An aspartate on a helix of the target, an LTXXQ motif family protein from Marinoscillum, is the most distinctive residue of the site, with side chains from both domains of the starting antibody Fv gathered around it. All structures described here are computed, and every gain, loss or absence of change is likewise an estimate from calculation, not a measurement.

Target sequence: MNALKVTMFAALICLGYQGMAQRGSFDPAERVSQEKQNVLESMEDLTEDQQVVIDQIYENHLEKVQEITASTDGPSPEVREKMMVINKEKNELMKDVLSDEQYAKYEQLIARKGRGPRGK

Starting Fv: VH: EVQLVESGGGLVQPGGSLRLSCAASGLKFFFYPMRWVRQAPGKGLEWVSLIDPKGKIEYADSVKGRFIISRHNSKNILYLQMNSLRAEDTAVYFCARFIQSRPGAVWGQGTAVTVSA VL: DIQLTQSPSFLSASVGDRVTITCRASQGISNKLAWYQQKPGRAPKLLIYAASKLPSGVPSRFSGSGSGTVFTLTISSLQPEDFATYYCQQTKSEPLTFGQGTKLEIK

In silico complex, binder last:
Amino acid sequence: MNALKVTMFAALICLGYQGMAQRGSFDPAERVSQEKQNVLESMEDLTEDQQVVIDQIYENHLEKVQEITASTDGPSPEVREKMMVINKEKNELMKDVLSDEQYAKYEQLIARKGRGPRGK
Amino acid sequence: EVQLVESGGGLVQPGGSLRLSCAASGLKFFFYPMRWVRQAPGKGLEWVSLIDPKGKIEYADSVKGRFIISRHNSKNILYLQMNSLRAEDTAVYFCARFIQSRPGAVWGQGTAVTVSA
Amino acid sequence: DIQLTQSPSFLSASVGDRVTITCRASQGISNKLAWYQQKPGRAPKLLIYAASKLPSGVPSRFSGSGSGTVFTLTISSLQPEDFATYYCQQTKSEPLTFGQGTKLEIK
């Protein structure tokens, strides 16, 4: 693992801490950064090339999220539709870079947990 | 679906230059490491150059200082500027998108370069 | 750079034969090895990745094995369409080098 990758993760973690206690839990940019960290840390079988591609996919996605949030006055049906479109694009890119087995794991990592007992 | 099409090959004298292009459809280049691989007539595959999304560039020793890899991300075109060409550069040149230890490598059909007096 | 040496460089065989091609790496590469099939005038086609895994659509008569420094590609029963040149490629570290190739021809 190279120093650039470690440095990038540290920066993302710090951004997450700044927002967690407030409304950061629904901040789309912070959610993207936290998802990226989770994917890269939880998927232990990624090659260096896969990690580079995934990093680029998330940087591109974050940029689009920030453009959407900067160009609108808060939540709306239009914003929701735009977010759905770019999320679909991100997942198509992730499906292309990952094997079928890796993509299934990726889908589990990004899924929100449902209500109800977890194992209980 | 991803397709790669190379162009720009031809006949050139030693010491001359050519610029190869590789156009992608179905996927944007800027997400992926892209590579040039060549194959001399009757010979095996030889890695030539790499450019990755972060701007990392590598060359085979046999072409360092003479070849320049680049790409235009918005047009999805990969380039190989080949200068000071030598007879041993005669080959079919392929562009390729392949990821270490992942299925689904994509190769173009190649463009032929002949360096001859 | 990691060098790959294939053996044999040339192989003559009949339809129905079992064929084994070996690839040796100059240093350990774990399971980071791919095999390609190439027919004249065509781009290489991926047969095996991660030493032993078959992509969708590759016939089950192809199999790969090995780890570390020695790897094999096996074709269990040759078909007419299998006569081609076969290359190994290491996928551990840049540059992603190739073996010199094994040309498989009809006896």

Numbering is sequential along each chain and follows no antibody scheme. Binder residues are marked VH or VL, and unmarked residues belong to the target.

The aspartate is D49. In the starting model it forms a salt bridge with VH R35, touches VH P33, I99 and Q100, and lies near the like charge of VL E94. VH F30, F31, Y32 and P53 cover a helical surface that includes V52, V53, Q56, I57, N60, L93 and V97. VH K54 pairs with D55 and E59, and VH R97 with D96. Each design is compared with the baseline, the best design up to that point, which is initially this Fv.

The first design carries VH P53Q and ranks far worse. In the baseline, this CDR-H2 proline rests against V52 and Q56, whereas the variant cannot be placed reliably on the target. A compact, rigid ring probably suits this spot, and glutamine may both loosen the loop and bring a polar group against the valine.

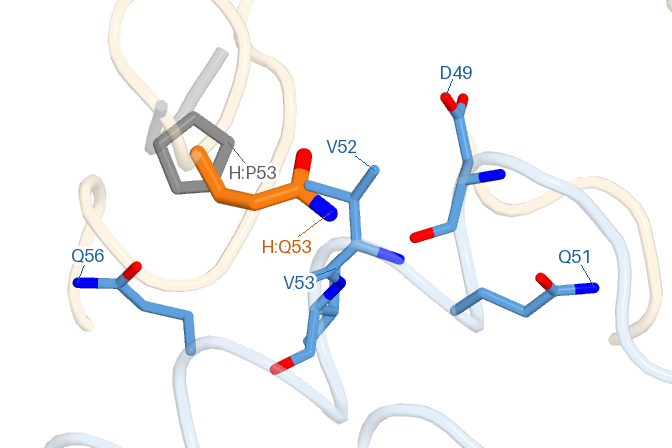
VH P53Q overlaid on the baseline pose near V52, V53 and Q56, with the old side chain in gray, the new one in orange and target residues in blue. Dashes in these pictures mark polar contacts in a single prediction; the discussion ignores those that don't recur across predictions.

Combining VH F31R with VH R97L is predicted to impair binding severely. The CDR-H1 phenylalanine lies across Q56, I57, N60 and L93, and the CDR-H3 arginine neutralizes D96. The edits put a charge on a partly hydrophobic patch and take a charge away from an acidic partner. No dependable complex emerges, and the loss cannot be apportioned between them.

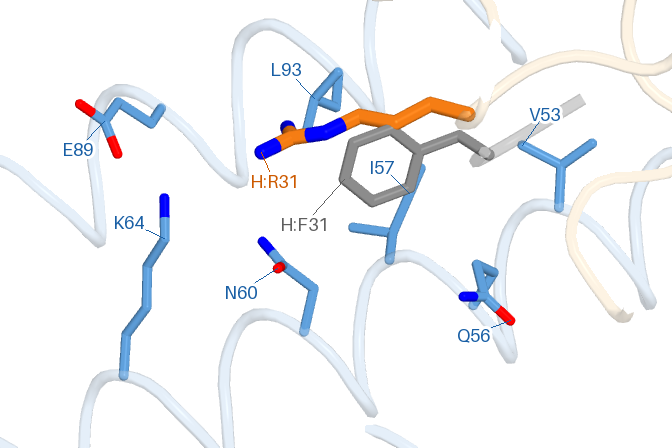
VH F31R superimposed on the baseline pose among Q56, I57, N60 and L93.

With VH F98E, predicted affinity falls steeply. The original CDR-H3 phenylalanine only grazes D49, so little direct contact is at stake, yet the variant's binding mode is uncertain. Repulsion between the new carboxylate and D49 is a plausible cause.

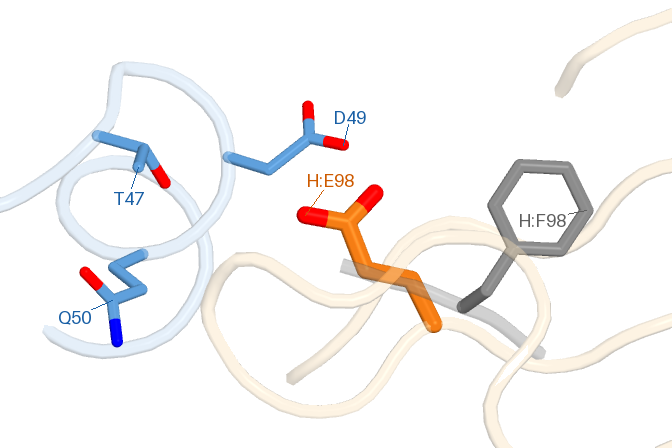
VH F98E laid onto the baseline pose beside T47, D49 and Q50.

The pair VH F31A and VH P53Y also ranks much worse. Alanine removes the ring that covers I57 and L93, while tyrosine puts a large ring where proline fits against V52 and Q56. The model gives no trustworthy placement. A cavity at the first position, crowding at the second, or both could be responsible.

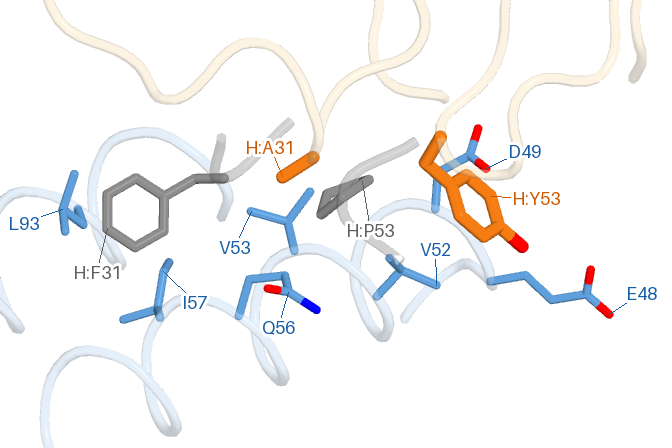
VH F31A and VH P53Y with V52, V53, Q56, I57 and L93.

VH R35I together with VH S101Q is computed to be strongly unfavorable. Isoleucine cannot reproduce the salt bridge from VH R35 to D49, and the serine it accompanies in this pair of edits has only marginal contact with T47. Loss of the salt bridge is the more obvious explanation, but the complex is poorly defined and neither edit is tested alone.

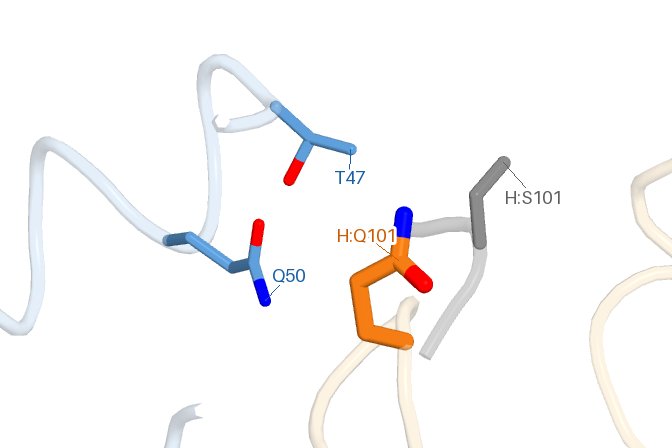
VH S101Q next to T47 and Q50.

The design with VH Y32D is predicted to bind far more weakly. This CDR-H1 tyrosine sets its ring against V53 and V97 and makes a hydrogen bond to D96. Aspartate offers little nonpolar surface and would face D96 with a like charge, which may be why no clear pose is found.

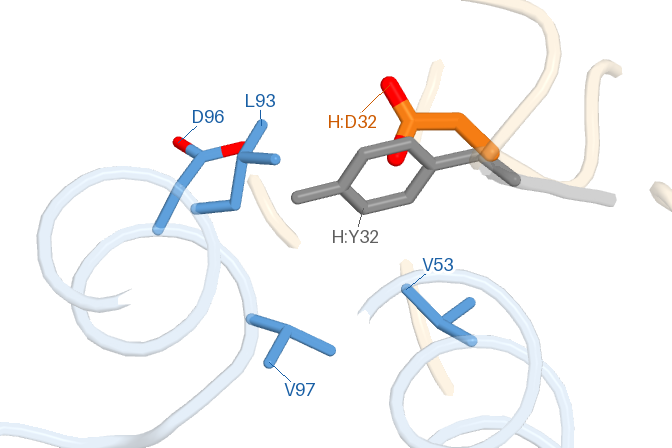
VH Y32D among V53, L93, D96 and V97.

VH S101V ranks better. Where serine merely brushes T47, valine settles against Q50, L98 and S99, although the neighboring VH Q100 loses its contact with T47. The branched, nonpolar side chain appears to give CDR-H3 a better seat on this part of the target. The edit is carried forward into a new baseline.

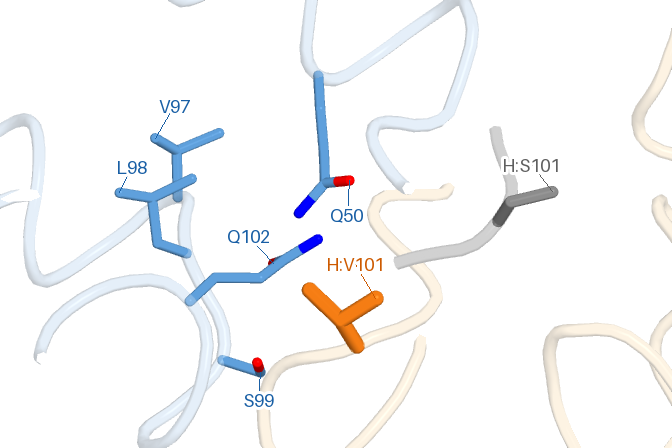
VH S101V near Q50, L98 and S99, with the previous binder overlaid on the new pose.

On that background, VH Y32M is predicted to impair binding greatly. The baseline tyrosine contacts V53 and hydrogen bonds to D96, while the methionine variant has no reliable placement. Methionine is nonpolar and uncharged but lacks both the ring and the hydroxyl. Taken with the aspartate result, this suggests that the position needs one or both of those features.

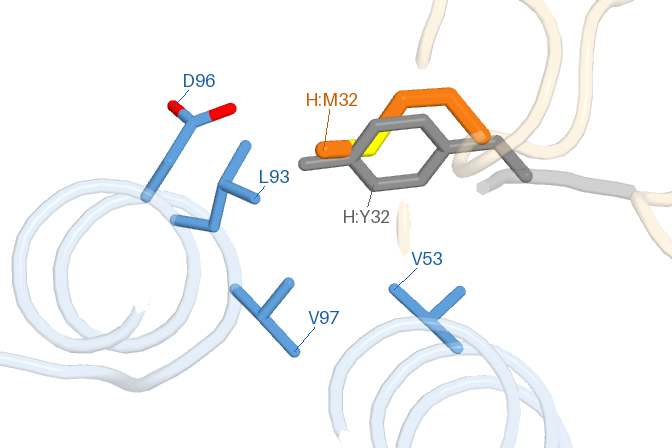
VH Y32M with V53, L93, D96 and V97.

Predicted affinity falls with the framework edit VL Y49F. The tyrosine lightly touches S99, whereas phenylalanine keeps no consistent contact with the target. VH R102 also loses its hydrogen bonds to the backbone of K95 and L98. The hydroxyl may therefore act indirectly, by helping to position CDR-H3.

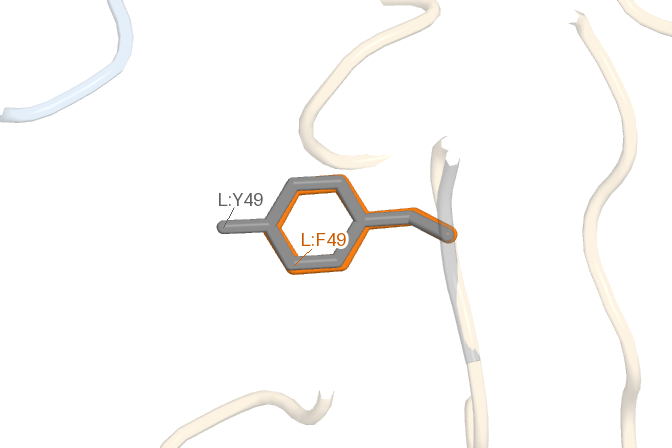
VL Y49F with the previous binder overlaid on the new pose and no target residue close enough to be drawn.

VH F31I ranks far worse. Isoleucine keeps Q56 and I57 and picks up V53, but does not reach N60 or L93. VH K28 now touches L93, while VH F30 loses Q56 and VH R102 loses its hydrogen bond to the K95 backbone. Hydrophobicity alone seems insufficient here. The patch probably needs the breadth of an aromatic ring, a reading consistent with the paired designs containing arginine or alanine at this position.

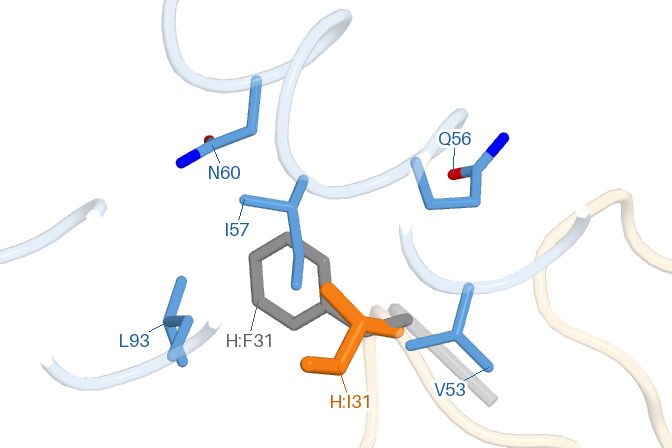
VH F31I against V53, Q56, I57, N60 and L93.

VH F98N leaves predicted affinity about the same. Asparagine, like phenylalanine, only skims D49, and VH V101 loses its contact with S99. Since a small neutral amide is tolerated, the earlier penalty for glutamate more likely reflects its charge than the missing ring. The baseline keeps phenylalanine.

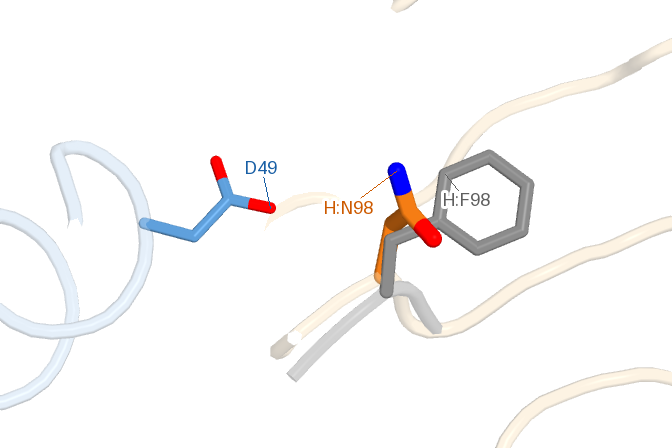
VH F98N beside D49.

A design joining VH P53Q and VL Y49K is computed to be highly unfavorable. It replaces the proline that meets V52 and Q56 and the tyrosine at the edge of S99, and its position on the target is unresolved. VH P53Q alone causes a large loss in the starting Fv and could account for this one, so the effect of the lysine remains unknown.

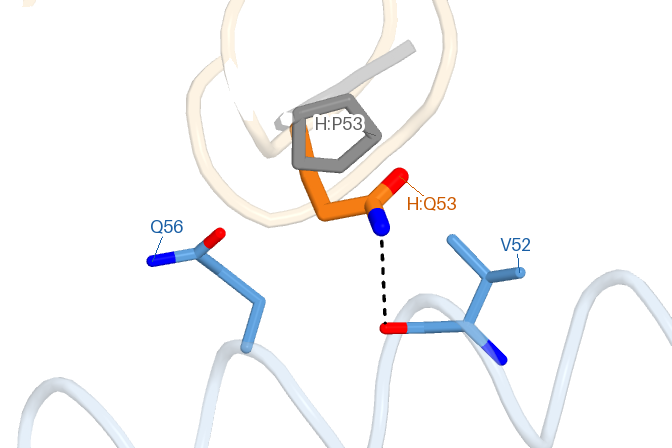
VH P53Q alongside V52 and Q56.

VL L96Y is predicted to improve binding. The CDR-L3 leucine hardly reaches D49, whereas tyrosine lies against it and forms a hydrogen bond with it. The longer side chain apparently closes a gap and supplies a donor suited to the carboxylate. This design becomes the baseline.

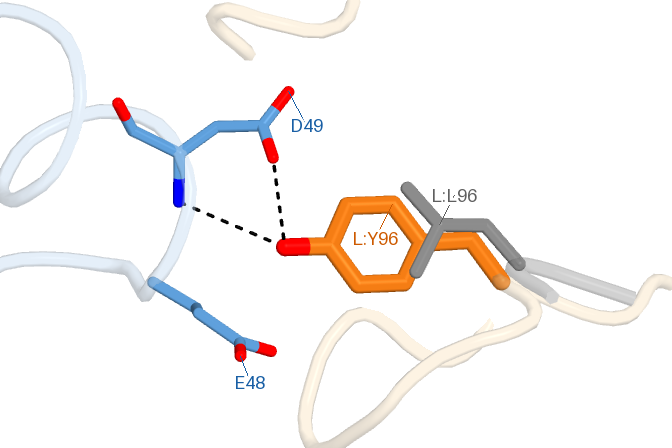
VL L96Y next to E48 and D49.

With VL T91A and VL E94Q added, predicted affinity rises. The CDR-L3 glutamate sits near two like charges, E48 and D49. Glutamine instead hydrogen bonds to D49, leans on E48 and engages it through a backbone hydrogen bond. Alanine makes faint contact with T47, where threonine has no lasting target contact. Trading repulsion for hydrogen bonds is a reasonable explanation, but the edits are not separated and the gain belongs to the pair. Both enter the baseline.

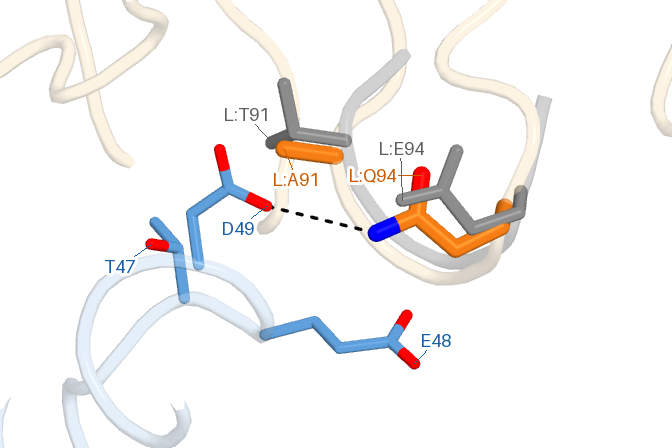
VL E94Q and VL T91A with T47, E48 and D49.

VH I99L ranks about level with the baseline. Leucine meets D49, Q50 and V97 just as isoleucine does in CDR-H3. Elsewhere, VL K32 gains contact with D45, and VL Q94 no longer leans on E48. The position seems to accept either branching pattern, and isoleucine is retained.

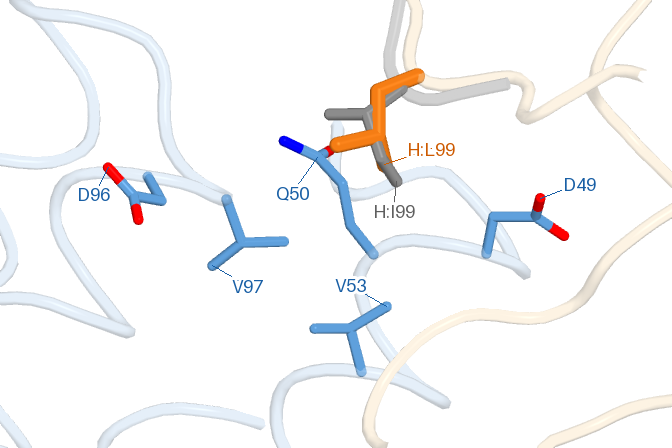
VH I99L among D49, Q50, V53, D96 and V97.

The best design overall carries VH S101V, VL L96Y, VL T91A and VL E94Q. It ranks far better than the starting Fv, and its interface is predicted with confidence.

Final Fv: VH: EVQLVESGGGLVQPGGSLRLSCAASGLKFFFYPMRWVRQAPGKGLEWVSLIDPKGKIEYADSVKGRFIISRHNSKNILYLQMNSLRAEDTAVYFCARFIQVRPGAVWGQGTAVTVSA VL: DIQLTQSPSFLSASVGDRVTITCRASQGISNKLAWYQQKPGRAPKLLIYAASKLPSGVPSRFSGSGSGTVFTLTISSLQPEDFATYYCQQAKSQPYTFGQGTKLEIK

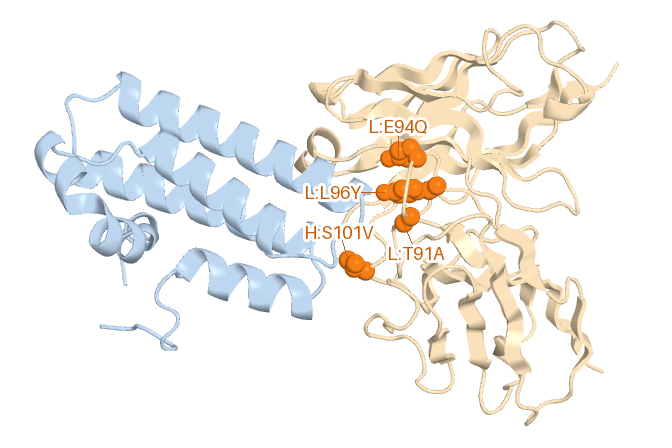
The whole final complex, with the target in pale blue, the binder in pale orange and side chains that differ from the start as orange spheres.

The predictions favor a binder that surrounds D49 with a positive charge and neutral hydrogen bond donors, here VH R35, VL Y96 and VL Q94. On the neighboring helical surface they favor a broad aromatic ring at VH 31 to span Q56, I57, N60 and L93, tyrosine at VH 32 to cover V53 and V97 while bonding to D96, and proline at VH 53 against V52. In CDR-H3, isoleucine or leucine suits VH 99, and valine is preferred to serine at VH 101, near S99. Basic residues complement the other acids in the final model: VH K54 pairs with D55 and E59, VH R97 with D96, VH R102 with D100 and VL K53 with E101, although none of these bridges is tested in isolation.

The predictions disfavor acidic side chains near D49 or D96, the nonaromatic replacements tried at VH 31 and 32, glutamine at VH 53, and removal of the VL Y49 hydroxyl. Overall, they favor keeping the aromatic contacts of CDR-H1 intact while matching the target's carboxylates with donors and positive charges.